Substitutions in a nanobody against the 3'-phosphoesterase domain of bacterial DNA ligase D

Target, a DNA ligase D 3'-phosphoesterase domain-containing protein: MNGGPRFVIQRHAASTVTFDVRLEIGGVLVSWAVPKGPSTDPQQRRLAERTADHPLEYADYEGRVADGDHGAGTVIVWDTGTYENLTEEPVAEALADGHVKVWLHGEKLEGGYLLQRTRLGRDEPAWLMVKLDDEGADRRRDPAVTEPGSVLSDRRNEDL

Starting nanobody, numbered sequentially along the chain: DVQLVESGGGLVQPGGSLRLSCAASGFTFSIRIMGWFRQAPGKEREFIGAINLESGIKYYAVSEKGRFTISRDNSKNTLYLQMNSLRPEDTAVYYCAARARVRTSGNPELAFYWGQGTLVTVSS

Here is the predicted structure of the unmutated complex.
């Protein structure tokens, strides 16, 4: 495969909506839940919660999820593409340091993003997802709100 | 202007195979994902699979379970769908689609560009 490691952002709709931001690091999808979704505005700070790693195969999944004991939700591939590491150290080390900086090449998102661990969480450190101020920044866009559909299937969560 | 033209449809017996082609022309940039969809009579359009043209990464609907394979020929701008072990329920119009970024006033959005479709009939 060409073009570098993958990213995917899956829109998960259950009782509430969240965006699962996933980066391929070390053979797995390292994941954060971002309830408000990524922004293209460098002045916005989006709360992110580190969640469980997923196998790489999950990056393509659209469908119903969590059909077990909780209310079932739906998942679509909201954005996908490759990324480049913008830190001097390898991305796995940047992750361990709580300071992941990447350039996303997606269908909806383009440009630099920072995922930064903080001490805002109640039980565990919270993270922030921040758009960097580069040529991909656009304060007029809010794609998490205005572009809710799948880049793969053009379906919305409601269509599943 | 971007045009997507499907070909290769036709009548095939159950258990048979068929290869569909999609000739893409007129795109200069922005098309990053191409894919296949189908629509059976009286049903909604159904996603089959897609390929990221830059990375080569392929995505398939879970329901296909390995019967269908997407491929491409970059030198000829052609997308293919190889369909094996065909069943009567695969009878549908098959569409090629492309995702491109569409700029509107202030808030650019993504749009699909669609081909005209090619009919596949699976019947004895």
């Amino acid at each position: 495969m060409n073009g570098g490691p993958r990213f995917v952002i899956q829109r998960h709709a259950a009782s509430t909506v969240t965006f699962d931001v996933r980066l391929e690091i070390g053979g797995v999808l390292v994941s954060w839940a971002v309830p408000k979704g990524p922004s293209t505005d460098p002045q916005q700070r989006r709360l992110a919660e580190r969640t469980a790693d997923h196998p790489l195969e999950y990056a393509d999944y659209e469908g119903r999820v969590a059909d077990g004991d909780h209310g079932a939700g739906t998942v679509i591939v909201w954005d996908t593409g490759t990324y480049e590491n913008l830190t001097e150290e390898p991305v796995a080390e940047a992750l361990a340091d709580g300071h992941v900086k990447v350039w996303l090449h997606g269908e909806k998102l383009e440009g630099g993003y920072l995922l930064q661990r903080t001490r805002l969480g109640r039980d565990e450190p919270a993270w922030l997802m921040v758009k960097l101020d580069d040529e991909g920044a656009d304060r007029r866009r809010d794609p998490a709100v205005t572009e809710p559909g799948s880049v793969l299937s053009d379906r919305r969560n409601e269509d599943l | 202007d971007v045009q997507l033209v499907e070909s290769g449809g036709g009548l095939v017996q159950p258990g048979g195979s068929l290869r569909l082609s999609c000739a893409a022309s007129g795109f200069t940039f922005s098309i990053r994902i191409m894919g296949w969809f189908r629509q059976a009579p009286g049903k909604e359009r159904e996603f089959i699979g897609a390929i990221n043209l830059e990375s080569g990464i392929k995505y398939y609907a879970v329901s296909e379970k390995g019967r269908f394979t997407i491929s491409r020929d970059n030198s000829k701008n052609t997308l293919y769908l190889q369909m094996n072990s065909l069943r009567p329920e695969d009878t549908a119009v098959y569409y090629c689609a492309a995702r491109a970024r569409v700029r509107t006033s202030g808030n650019p959005e993504l749009a699909f560009y669609w081909g005209q479709g090619t009919l596949v009939t699976v019947s004895s």

None of these binders was made or assayed; all structures and binding effects are predictions.

1. The binder was modified through S55N+N107D, and its predicted affinity fell. S55 in CDR2 had only grazed target N2 and T82, and N107 in CDR3 had grazed target R140 and R141. An aspartate might have complemented those arginines, but the variant could not be placed reliably on the target, leaving the cause open. The starting design was kept.

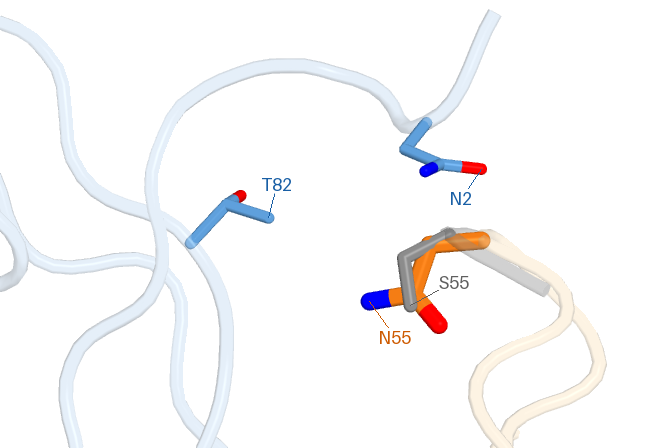
S55N near target N2 and T82, with the old side chain in gray, the new one in orange and target residues in blue. In every panel, a dashed line is a polar contact in that particular model; a bond that most other predictions lack is treated as absent in the text.

2. The takeaway for R99K+G106I+P108Y was that modelled binding deteriorated. In the binder's CDR3, R99 had hydrogen-bonded to the backbone of target V151, G106 had lain at the fringe of target R140 and R141, and P108 had rested against R141. No dependable complex emerged, so the loss could not be assigned to one substitution, and the set was dropped.

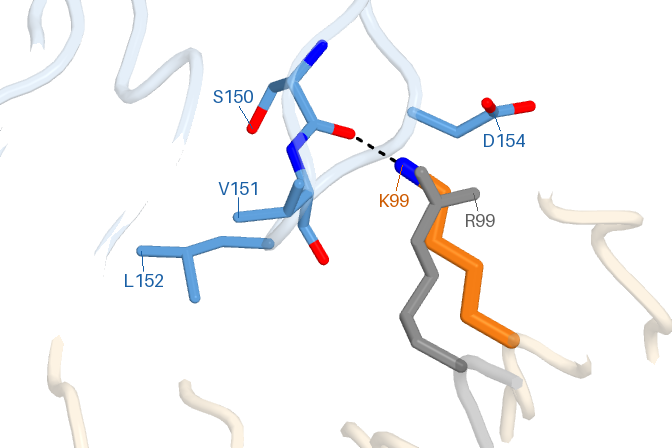
R99K with target S150, V151, L152 and D154.

3. For the binder in complex with the target, I57D was computed to be an affinity-reducing change. I57 in CDR2 had packed against target R6. Although aspartate offered an opposite charge, the variant had no well-defined binding mode. This suggested that R6 served as a packing surface, better matched by a hydrocarbon than by a short, strongly hydrated carboxylate. Isoleucine stayed.

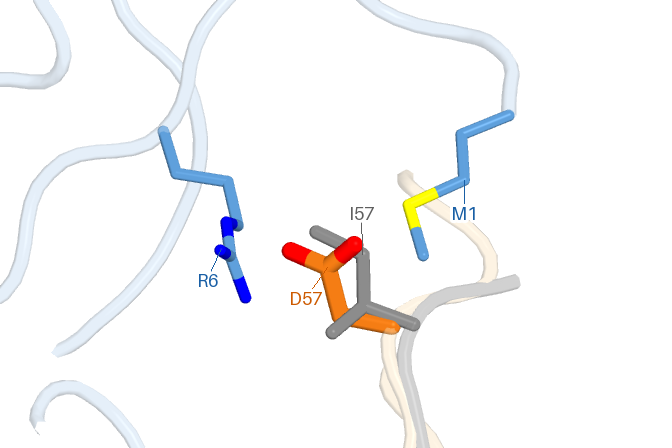
I57D laid onto the earlier design's pose, with target M1 and R6.

4. The binder bearing S30N+I33L was predicted to perform about like the best design so far. Position 30 in CDR1 made no lasting target contact as either residue, and L33 leaned on target E107 as I33 had, in keeping with an exchange of isomers. Elsewhere, binder N52 gained a hydrogen bond to E107, while binder L110 lost its packing with target K108. The starting design remained the reference.

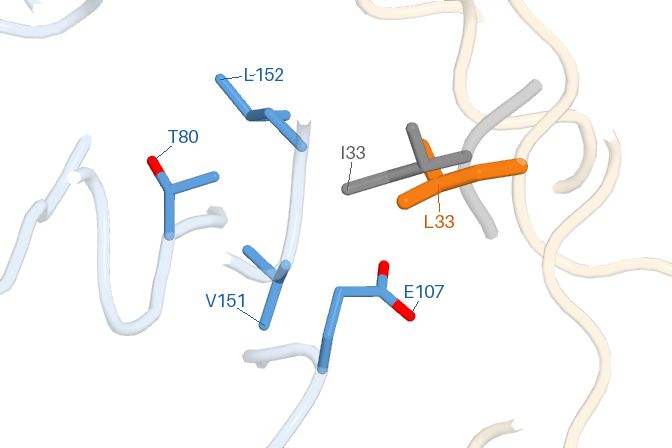
I33L with target T80, E107, V151 and L152.

5. The predictions suggested that P108G+L110N+F112N might render the binder less potent at binding than the best design so far. All three CDR3 residues had supplied packing: P108 against target R141, L110 against target E107 and K108, and F112 against target L152, S153 and D154. Removing so much nonpolar surface while loosening the backbone may have unsettled the loop, though no trustworthy pose was available to show it. The set was discarded.

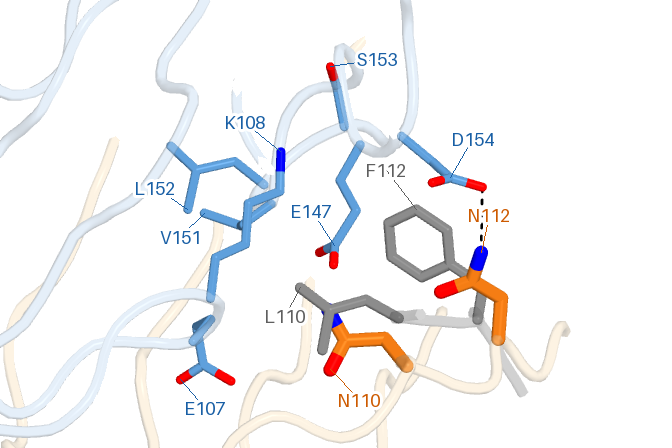
F112N and L110N with target E107, K108, E147 and V151 through D154.

6. F29S+N52H+I57L, compared with the best design so far, produced tighter predicted binding. Binder N52 had merely brushed target G81 and E107, whereas H52 packed against target T80 and E107 and hydrogen-bonded to the latter. An imidazole offers both a flat face and a hydrogen-bond donor, which suited this spot. L57 preserved the contact with target R6, and position 29 stayed out of steady contact. The pose also shifted: binder R101 gained a salt bridge to E107, and R99 a hydrogen bond to the backbone of target S150. In exchange, binder R32, I33 and L110 lost contacts with target G106, E107 and K108, respectively. H52 was a plausible contributor but was never tried alone. All three substitutions were carried forward.

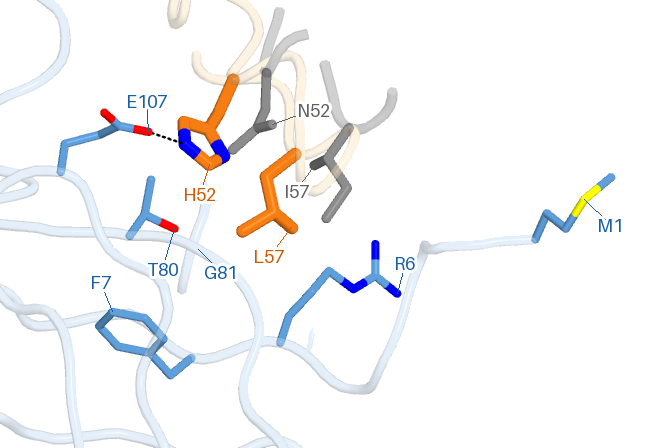
N52H and I57L with target R6, T80, G81 and E107.

7. It was through R99K+F112N that the binder was next modified, and its computed affinity rose. K99 gave up arginine's hydrogen bonds to the backbone of target S150 and V151, but kept the salt bridge to target D154 and packed against L152 as well as V151. N112 replaced phenylalanine's packing on target S153 and D154 with a hydrogen bond to D154, and binder A50 gained contact with L152. Each substitution had appeared in a losing design, so their effects probably depended on their companions or on the shifted pose. Both were retained.

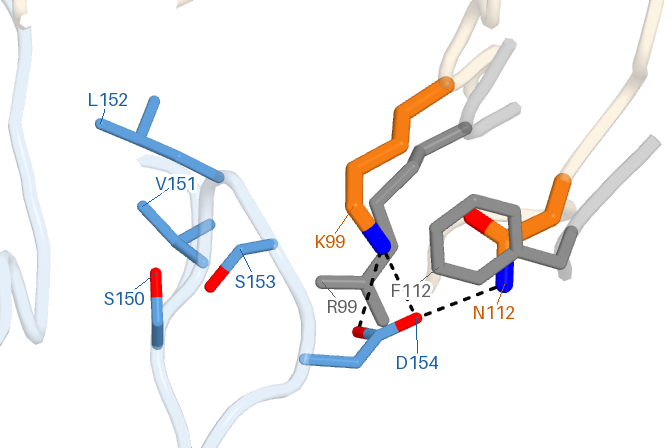
R99K and F112N with target S150 through D154.

8. For E54R+P108Y, the upshot was that predicted binding deteriorated sharply. Binder E54 had skimmed target N2 and T82; R54 reached toward more residues, including target E107 and E110, without engaging any firmly. P108 had by now been packing against E107, whereas Y108 found no steady partner. Binder A50 and V62 also lost their packing with target L152 and Y61. The larger side chains apparently cost contacts without replacing them, and neither was kept.

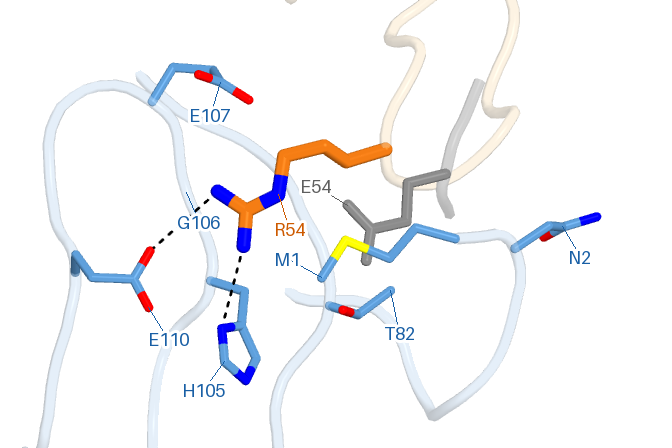
E54R with target N2, T82, H105, E107 and E110.

9. In the modelled complex, Y59W+R101H was a strongly affinity-reducing change. Binder Y59 had nestled among target D60, V77, T80 and L152 and hydrogen-bonded to T80, while R101 had formed a salt bridge with target E107. Tryptophan is bulkier and lacks the hydroxyl, and histidine is shorter than arginine and mostly neutral. Either could have explained the loss, but the variant's placement was too uncertain to tell. The pair was rejected.

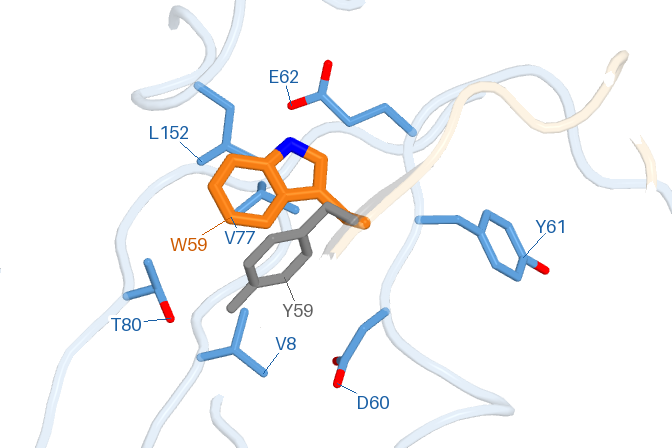
Y59W laid onto the earlier design's pose, with target V8, D60, V77, T80 and L152.

10. The binder bearing G106I far outperformed the best design so far in predicted binding. The CDR3 glycine had made no persistent target contact, and isoleucine only grazed target D138 and R140, too little to explain so large a gain. A β-branched residue restricts the backbone far more than glycine does, so it may have steadied the loop. The substitution, earlier part of a losing set in design 2, was carried forward.

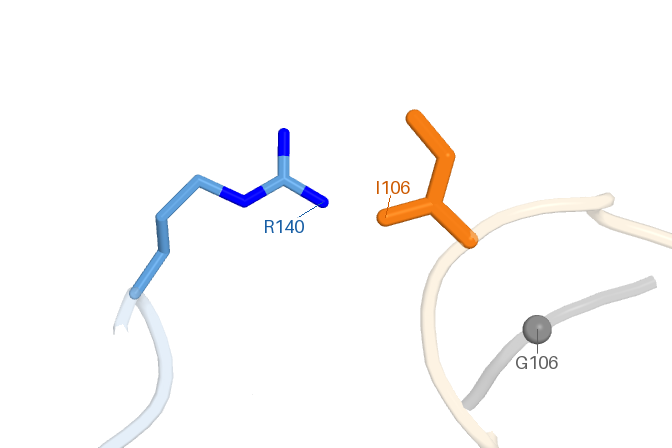
G106I with target R140.

11. S55Y appeared in the predictions to render the binder much less potent at binding than the best design so far. Serine had sat lightly beside target N2 and T82, whereas tyrosine pressed against G81 and T82. Binder I106 gained packing with target W103, and P108 with target K108 and E110. However, binder I33 and F47 both lost target L152, and F47 also lost target E62. The ring may have won contacts at the rim by disturbing more valuable central ones. Serine was retained.

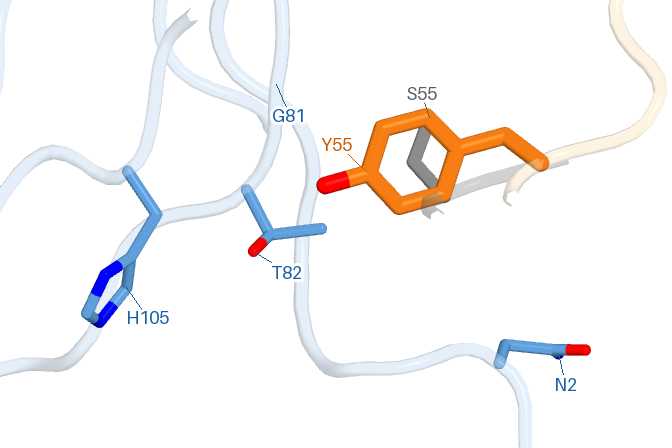
S55Y with target N2, G81, T82 and H105.

12. Y59N, when compared with the best design so far, produced far looser modelled binding. Tyrosine had contacted target V8, D60, V77, T80 and L152, with a hydrogen bond to T80. Asparagine instead touched target E62 and hydrogen-bonded to target R155 and the backbone of D60. Binder E54 and L57 picked up contacts, but framework F37 lost target S153, and F47 lost E62 and L152. New polar bonds seemingly could not replace an aromatic ring on this partly nonpolar patch, and Y59 stayed.

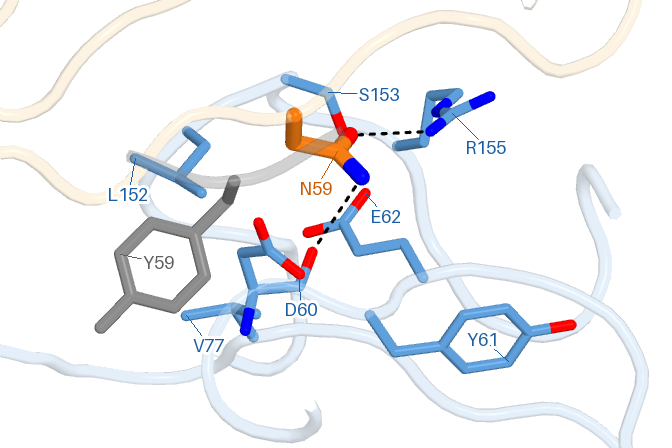
Y59N with target D60, E62, V77, L152 and R155.

13. The binder was altered through N112R, and its expected affinity fell steeply. The hydrogen bond to target D154 became a salt bridge. Binder K99 gained a hydrogen bond to the backbone of target V151 but lost its packing with L152, and P108 gained contact with target K108. These contacts did not readily explain the drop. Possibly a second long cation crowded an aspartate already paired with K99. Asparagine was kept.

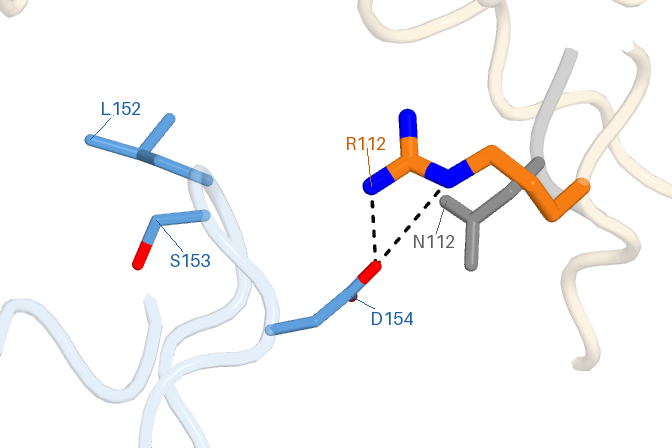
N112R with target L152, S153 and D154.

14. The takeaway for L57D was that computed binding deteriorated greatly. Leucine had rested against target R6, and with aspartate the binder again found no reliable pose. Together with design 3, this implied that aliphatic packing mattered more here than charge complementarity. L57 remained.

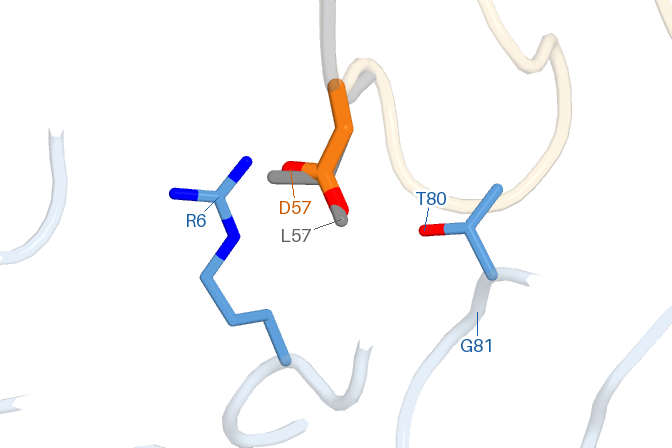
L57D laid onto the earlier design's pose, with target R6, T80 and G81.

15. For the bound nanobody, L53W was predicted to be a strongly affinity-reducing change. Neither side chain held a steady target contact, yet binder Y60 lost its backbone hydrogen bond with target E62, and binder V62 lost its packing against target G63. The effect was presumably indirect, with the bulky indole disturbing CDR2 and the framework that follows it. The substitution was not adopted.

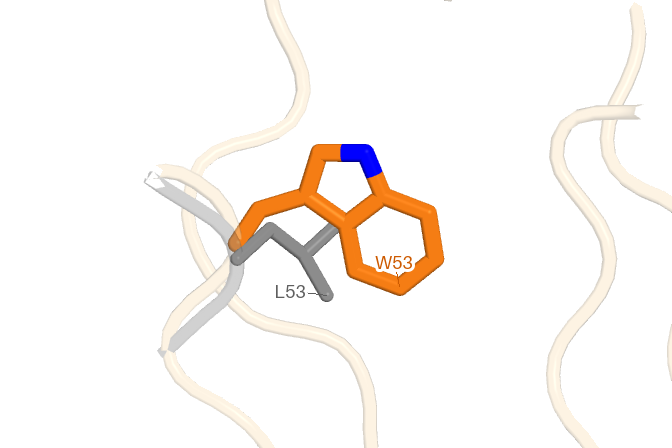
L53W, with no target residue close enough to be drawn.

The best design overall was design 10, which carried F29S+N52H+I57L+R99K+G106I+F112N. Its interface was modelled with confidence, and it was predicted to bind far better than the starting nanobody.

Final sequence: DVQLVESGGGLVQPGGSLRLSCAASGFTSSIRIMGWFRQAPGKEREFIGAIHLESGLKYYAVSEKGRFTISRDNSKNTLYLQMNSLRPEDTAVYYCAAKARVRTSINPELANYWGQGTLVTVSS

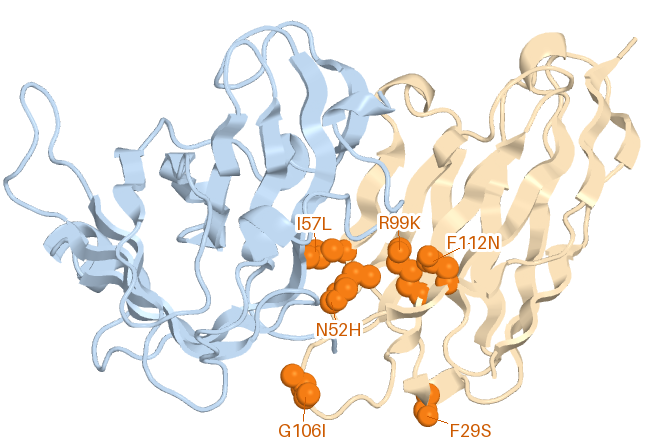
The whole final complex, with the target in pale blue, the binder in pale orange and side chains that differ from the start as orange spheres.

The predictions favored a binder that surrounded target L152 with nonpolar surface, supplied by I33, F47, A50, Y59 and K99, with F37 against neighboring target S153. Position 59 was best served by tyrosine, which combined broad packing with a hydrogen bond to target T80. Binder Y60 and V62 added backbone pairing along target D60 to E62, and position 57 suited an aliphatic side chain against target R6.

Two target carboxylates anchored the polar contacts. E107 took salt bridges from binder R32 and R101, a hydrogen bond from H52 and packing from L110. D154 was matched by one cation, K99, and one neutral amide, N112. Isoleucine was strongly preferred to glycine at binder position 106, despite little direct contact.

The predictions disfavored aspartate at 57, asparagine at 59, arginine at 112, and large aromatic residues at 53 and 55. An added hydrogen bond, salt bridge or rim contact did not pay when packing around target L152 was lost along with it.